Biochemist: Our target is [ribosomal protein bS18]-alanine N-acetyltransferase from Ezakiella, perhaps just one domain of it. The binder is a 73-residue minibinder. Here are both sequences.
Target: MNLRTLEKNDVHWVGKIASEIFHTDDVESFFKNENYKIIGIENVAFAIFQFVAGEAEIIYIAVRDEFRRQGIGGKMLEYFIENFKPESIFLEVRDSNINAQKMYKKYNFKNIGMRKGYYEGGENALLMEWKIC
Starting design: SIREAKRILARVIRLAFKEDREANGEFIDLLEKAESYDEVREVYDELYDEAGDRFDDIIKELIEKFEEIMDEQ

Structure prediction before any mutation:
């Protein structure tokens, strides 16, 4: 499986995965704006980062169901760090999403705060950060 | 530094517009194009006008750090 930086001709398969996992098909705008970096494995997985001033935010990180539990999410994080050299990576995740939190902690993300009642239904958003060094 | 000021303001924008990707994108684009402390200040002023009523404690702490950096210039 080839993990690579994605380009405009990847929009259709990325959109298909996004529709399956996030129920959105509007990913084309991310390919049109240089502040977004998009990586993935064709027809398997993708991640979208907003990257400005040395800090990235994880917008989407997705692996198709049949390819989960093979460490692909973590490989995408490693690829991004190695190829884009961010100074930090920031994210917000539902405090009920324990599996995502465990993956981020495995890759040296730390809890840095919580926003109470931020999501619909009053669920909290956990803030996590990876820093170089 | 201007880079450090931009990094902090980018996080403020992301937190303030988490559920409004269009506004997030517009402010991030303005911020990326800013090349001087005056331009960064202008982005902050517009951000405050648009979203200041949504600033929570986490954002307010970031703004304090941002202001320290801006005041040093």
How does the starting design sit?

Structural biologist: Bear in mind that every structure and every outcome we discuss is computed, and none has been tested at the bench. In the model, helix 1 of the binder lays arginines along an acidic stretch of the target: R3 and R7 pair with the target's E87, R11 with E55 and E129, R14 with E55 and E57. Binder L15 packs on the target's F90, E92 and R115, and K18, in the loop that follows, pairs with E92. On helix 2, R21 lies on the target's F30 and I59, N24 hydrogen-bonds to Q50, I28 packs on N35 and Q50, and D29 bonds to N33 and N35. Farther along the binder, D56 pairs with the target's R115 and I58 rests on L127.

Biochemist: That is our first template. Start on helix 2. True or false: the R21E+G25L design would outperform it?

Structural biologist: False; the two are predicted to tie, so the template stays. R21 gives up its packing on the target's F30 and I59, and E21 hydrogen-bonds to Y36 instead. L25 now packs on Y36, which G25 hardly reached. Meanwhile R7 and R14 lose hydrogen bonds to the target's A53 and Q50, so gains and losses may simply cancel.

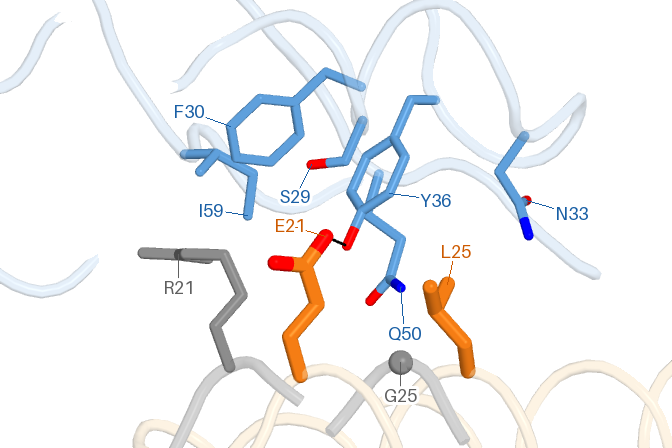
R21E and G25L, with the old side chains in gray, the new ones in orange and the target's S29, F30, N33, Y36, Q50 and I59 in blue. Each close-up shows one of several predicted models, with close polar atoms joined by dashes; the text follows the consensus of the predictions, so the two can differ.

Biochemist: If L15T+R21V were the only difference from the template, would binding remain the same?

Structural biologist: No, it is predicted to decrease, and the template stands. L15 packs on the target's F90, E92 and R115, while T15 only grazes R115. V21 still packs on F30 and Y36. Binder D56 also loses its salt bridge with R115. Threonine is smaller and more polar than leucine, so lost greasy contact may be the cost, though the two mutations can't be separated.

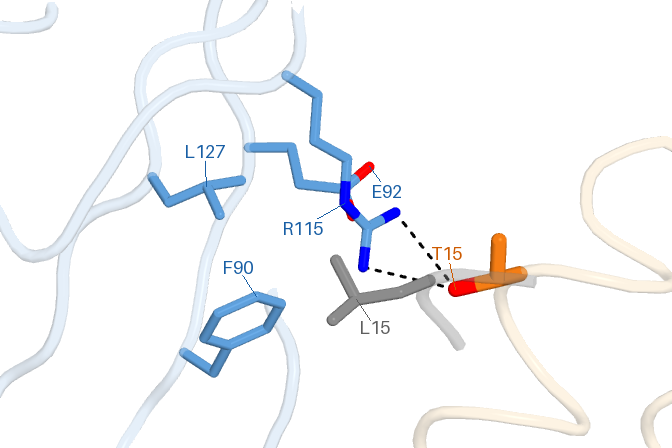
L15T, drawn with the target's F90, E92, R115 and L127.

Biochemist: Would swapping the template for R7L+L15I+K18M improve our hit?

Structural biologist: No, the model calls it a setback, and we keep the template. L7 still packs on the target's E55 but loses R7's salt bridge with E87 and its bond to the A53 backbone. I15 keeps F90 and R115 and adds L127. M18 gives up K18's salt bridge with E92 yet packs on E92, R115 and Y118. With losses and gains so mixed, the contacts don't single out a culprit.

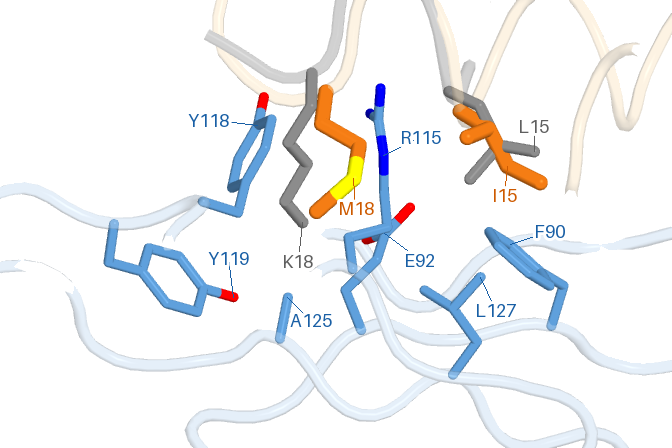
L15I and K18M, drawn with the target's F90, E92, R115, Y118, Y119, A125 and L127.

Biochemist: Is R11K+L15I a gain or a loss for binding, in your view?

Structural biologist: Seemingly a loss, and a large one by prediction; the template holds. In the template, R11 pairs with the target's E55 and E129 and packs on F90, next to L15's own patch. Both replacements keep the general character of the side chain, yet the model can't place this design reliably on the target. That leaves no contacts to explain the drop.

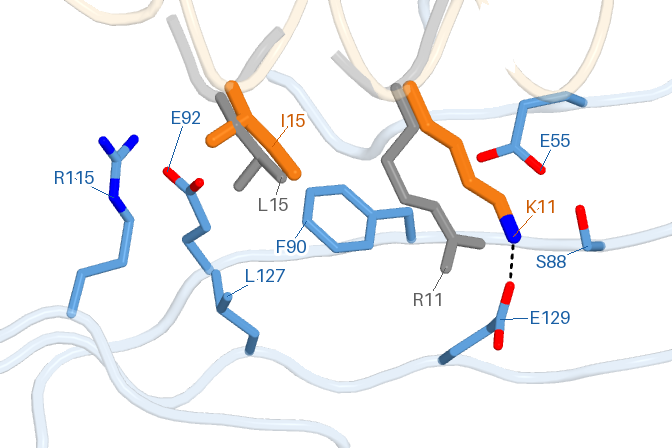
L15I and R11K, drawn with the target's E55, S88, F90, E92, R115, L127 and E129.

Biochemist: Describe the change in predicted affinity resulting from R7Y+I28A.

Structural biologist: It falls a long way, so the template is unchanged. Y7 packs on the target's E55 and S88 and hydrogen-bonds to E129, but R7's salt bridge with E87 is gone. On helix 2, I28 leaves N35 and Q50, and A28 touches V52 instead. D29 loses its bond to N33. Alanine is much shorter than isoleucine and may leave helix 2 poorly filled, though Y7 could share the blame.

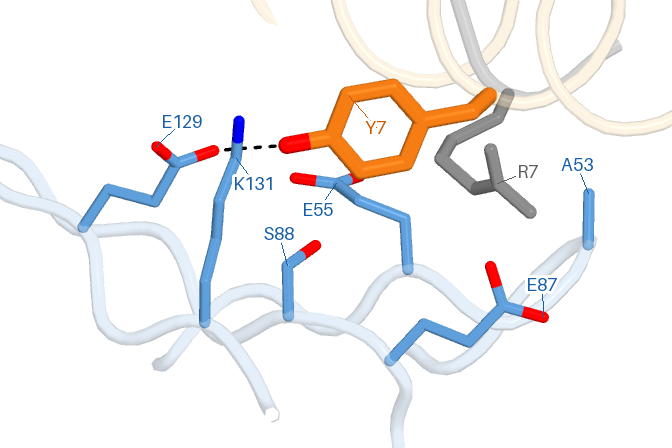
R7Y, drawn with the target's A53, E55, E87, S88, E129 and K131.

Biochemist: Would L15E+K18Y be a step backward for this binder?

Structural biologist: Yes, binding is predicted to worsen, and the template remains. E15 forms a salt bridge with the target's R115 but drops L15's packing on F90 and E92. Y18 packs on R115 and Y118 and loses K18's salt bridge with E92. Binder R11 comes off F90 as well. My inference is that one charge pair doesn't repay the lost greasy contact.

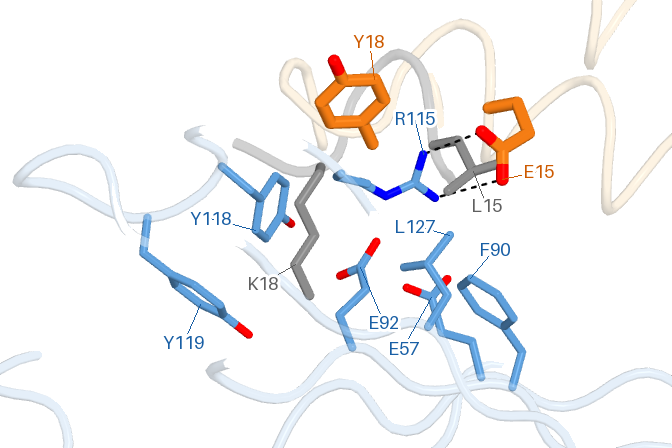
L15E and K18Y, drawn with the target's E57, F90, E92, R115, Y118, Y119 and L127.

Biochemist: True or false: R7S+R14I would outperform the template?

Structural biologist: True, by prediction, and it becomes the new template. S7 swaps R7's links to the target's A53 and E87 for a hydrogen bond to E55. R14 had salt bridges with E55 and E57 and bonds to Q50; I14 packs on Q50, E57 and F90 instead. Binder R11 gains a hydrogen bond to S88. A greasy side chain probably suits the aromatic F90, but the pair was only tried together.

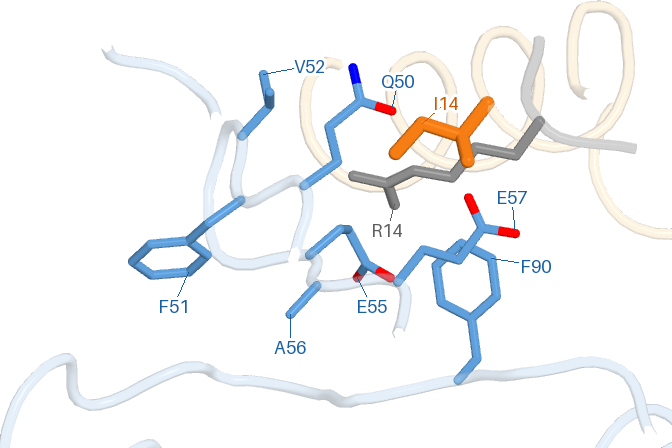
R14I, drawn with the target's Q50, F51, V52, E55, A56, E57 and F90.

Biochemist: If K6R+I28V were the only difference from this new template, would binding remain the same?

Structural biologist: No, it is predicted to increase, so these two are carried forward as well. Position 6 hardly changes: lysine and arginine are both positive, and each just grazes the target's A53. V28 keeps the packing on V52 that I28 has in this template and adds N35. Valine is slightly smaller and may fit more neatly there.

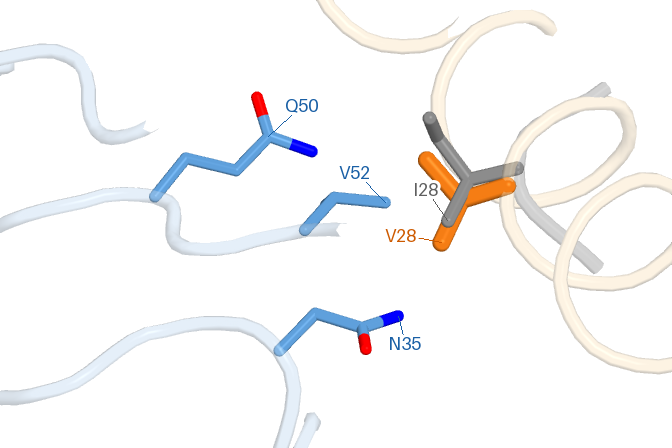
I28V, drawn with the target's N35, Q50 and V52.

Biochemist: Would swapping the template for I14R+E72K improve our hit?

Structural biologist: No, a serious setback in the model, and the template stays. R14 regains a salt bridge with the target's E57 and still packs on E57 and F90, but it loses Q50. Position 72, on helix 4, has no steady target contact before or after. Charge at position 14 probably costs more than its salt bridge returns, though E72K isn't tested apart from it.

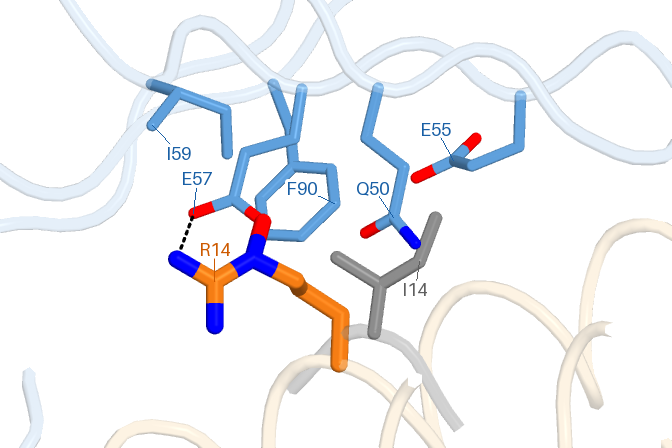
I14R, drawn with the target's Q50, E55, E57, I59 and F90.

Biochemist: R11K+N24S next. A gain or a loss?

Structural biologist: Seemingly a loss, again a large predicted one, so no change of template. K11 still packs on the target's E55 and F90 and pairs with E129, but it drops R11's salt bridge with E55 and hydrogen bond to S88. S24 keeps N24's bond to Q50. Those shifts look too modest to account for so big a fall.

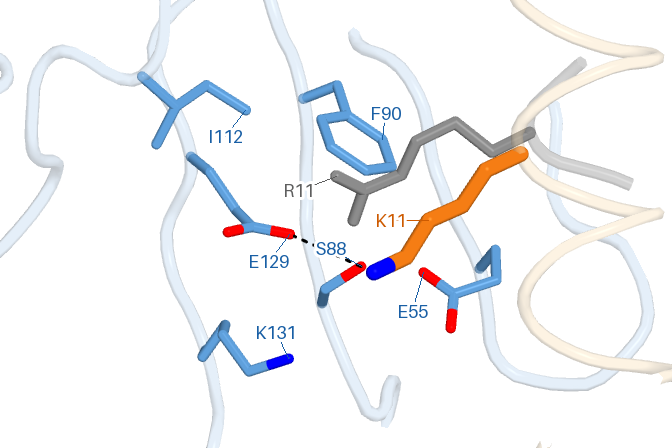
R11K, drawn with the target's E55, S88, F90, I112, E129 and K131.

Biochemist: Describe the change in predicted affinity if E19P joins that pair, making R11K+E19P+N24S.

Structural biologist: It falls far below the template, which we keep. K11 and S24 behave much as before, except that K11 now also sits near the target's K131, a like charge. P19, in the loop, grazes Y118 just as E19 does. Adding proline evidently doesn't rescue the pair, and the contacts don't say whether it does harm of its own.

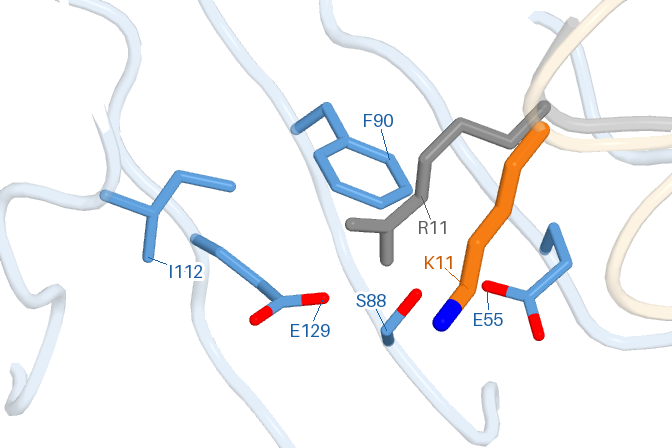
R11K in the E19P-containing design, drawn with the target's E55, S88, F90, I112 and E129.

Biochemist: Would E32A+I59V be a step backward?

Structural biologist: Yes, binding is predicted to worsen, and the template stands. Both positions lie at the fringe. E32 grazes the target's N35, and A32 grazes N35 and V52. I59 brushes R115, and V59 loses even that. Nearby, L15 stops packing on R115, and I14 trades Q50 for E55. Nothing here clearly explains the drop.

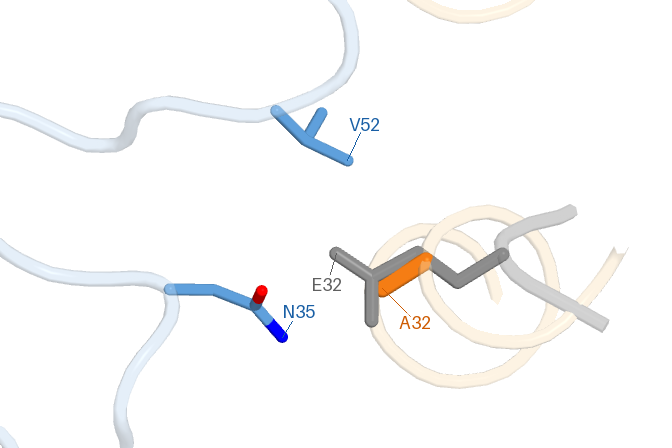
E32A, drawn with the target's N35 and V52.

Biochemist: True or false: R11K+E32A would outperform the template?

Structural biologist: False, it is predicted to underperform, so we stay put. K11 keeps only its packing on the target's E55 and F90, losing both salt bridges and the bond to S88. A32 again does little more than graze N35 and V52. L15 loses R115 and I58 loses G113. The weaker polar network may contribute, but the mutations can't be told apart.

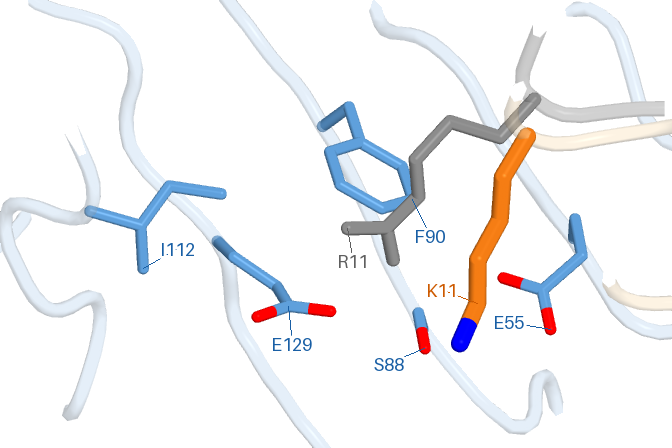
R11K in the E32A-containing design, drawn with the target's E55, S88, F90, I112 and E129.

Biochemist: If R6E+R11I were the only difference from the template, would binding remain the same?

Structural biologist: No, it is predicted to decrease sharply, and the template is kept. The model finds no dependable placement, so there are no new contacts to read. Together the mutations remove two positive charges and add a negative one opposite an acidic part of the target, which may well be unfavorable.

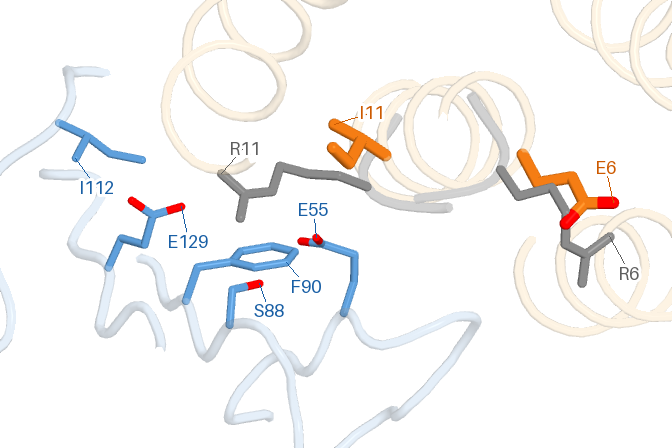
R11I and R6E, with the variant laid onto the earlier design's pose and the target's E55, S88, F90, I112 and E129 drawn.

Biochemist: Would swapping the template for R11K+K18M improve our hit?

Structural biologist: Yes, a predicted improvement, and the new template. K11 again keeps just its packing on the target's E55 and F90. K18 had salt bridges with E57 and E92; M18 gives them up and packs on E57, F90, L91, E92 and L127. L15 also reaches L127. Methionine's long, uncharged chain probably suits that greasy patch, though K11 came along with it.

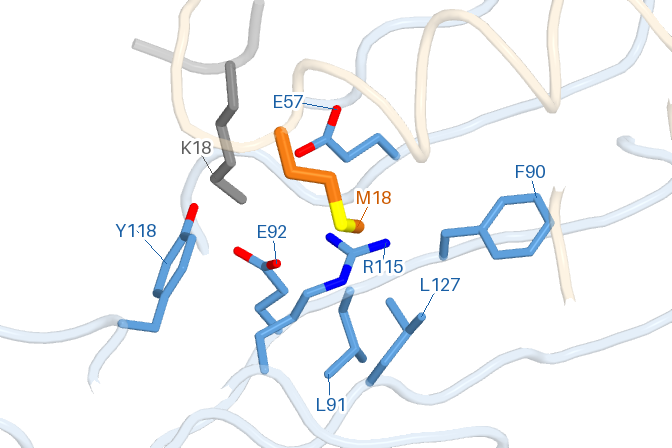
K18M, drawn with the target's E57, F90, L91, E92, R115, Y118 and L127.

Biochemist: E19P+K60Y: a gain or a loss?

Structural biologist: Seemingly a loss by prediction, so the template stays. E19 packs on the target's Y118 and bonds to it through its own backbone, despite sitting near the like-charged E92. P19 keeps the packing but not the backbone bond, which may be the price. Position 60, on helix 4, has no steady target contact either way.

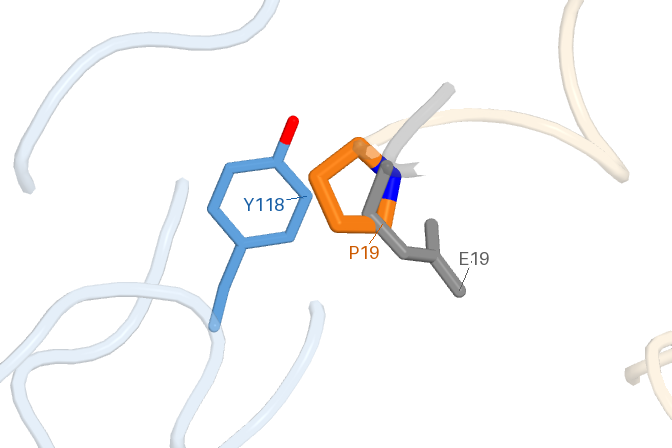
E19P, drawn with the target's Y118.

Biochemist: Describe the change in predicted affinity resulting from N24S+G25S+E32A.

Structural biologist: It rises, and all three mutations enter the template. S24 keeps the bond to the target's Q50, and A32 grazes N35 and V52 as E32 did. S25 is what's new: it hydrogen-bonds to Y36, where G25 had no steady contact. R21 now packs on F30 and Y36 too. That extra polar contact may help, but no design isolates it.

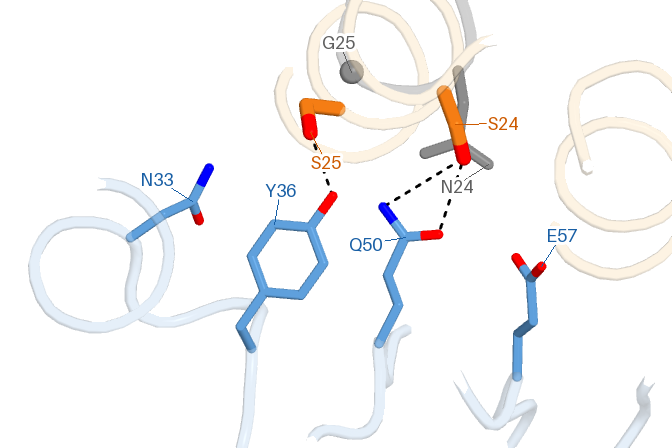
N24S and G25S, drawn with the target's N33, Y36, Q50 and E57.

Biochemist: Would S7K+K11R+I63V be a step backward?

Structural biologist: More like standing still; the model predicts a tie, so the template is unchanged. K7 trades S7's bond to the target's E55 for a salt bridge with E87. R11 pairs with E55 and E129 again but sits close to the like-charged K131. V63, like I63, has no steady target contact. The new attractions and that repulsion may offset each other.

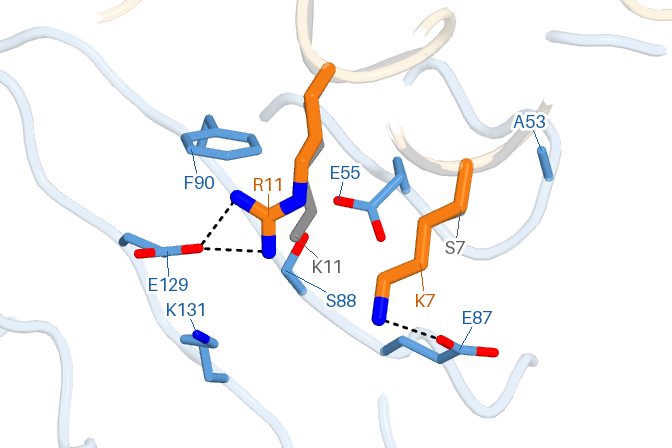
K11R and S7K, drawn with the target's A53, E55, E87, S88, F90, E129 and K131.

Biochemist: True or false: A10S+L15D would outperform the template?

Structural biologist: False, it is predicted to underperform badly, and the template holds. A10 packs on the target's V52 and E55, while L15 packs on F90 and L127. The variant has no trustworthy pose, so its contacts can't be compared. A negative charge in L15's greasy spot is a plausible cause, with A10S a possible accomplice.

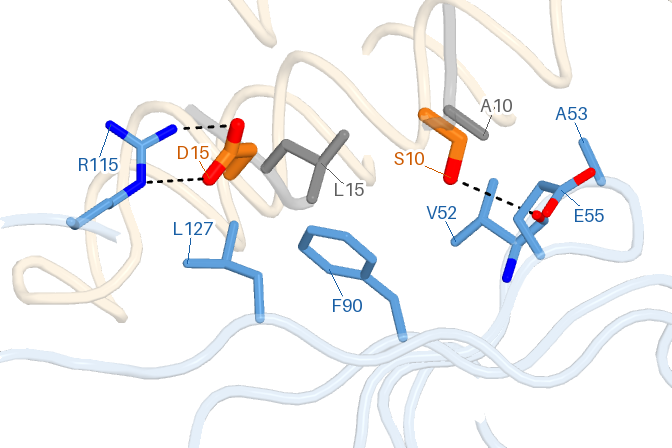
L15D and A10S, drawn with the target's V52, A53, E55, F90, R115 and L127.

Biochemist: So which design finishes on top?

Structural biologist: The template we reached with N24S+G25S+E32A, predicted to bind far better than the starting design. It also carries K6R, R7S, R11K, R14I, K18M and I28V.
Final design: SIREARSILAKVIILAFMEDREASSEFVDLLAKAESYDEVREVYDELYDEAGDRFDDIIKELIEKFEEIMDEQ

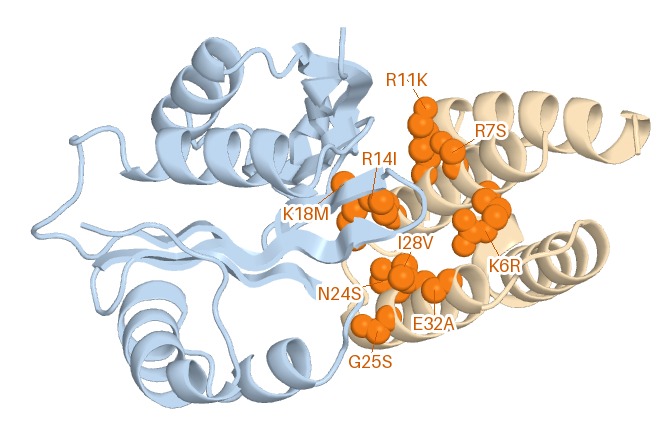
The whole final complex, with the target in pale blue, the binder in pale orange and the side chains that differ from the start as orange spheres.

Biochemist: What does this target want from a binder, then?

Structural biologist: The predictions favor a greasy core where helix 1 runs into its loop. Binder I14, L15 and M18 cover the target's F90, with L91 and L127 close by. Position 15 favors leucine: threonine, isoleucine, glutamate and aspartate all sat in losing designs, though never alone. Position 14 favors isoleucine over arginine, and position 18 took methionine well alongside K11, but not alongside L7 and I15.

Around that core, small and polar contacts do the work. S7 bonds to the target's E55, S24 to Q50, S25 to Y36, and D29 to N33 and N35. V28 fills the space by N35, Q50 and V52, where alanine appeared in a much weaker design. R3 still pairs with E87, and R21 pairs with E57 while packing on F30, Y36 and I59.

Position 11 depends on its company: lysine appears in both losing and winning designs, and arginine returned in a tie. I'd keep a positive charge there, since isoleucine appeared only in a design that fell far behind. The things to avoid, on these predictions, are charge at positions 14 and 15 and proline at 19, with the caution that most mutations were tried in company.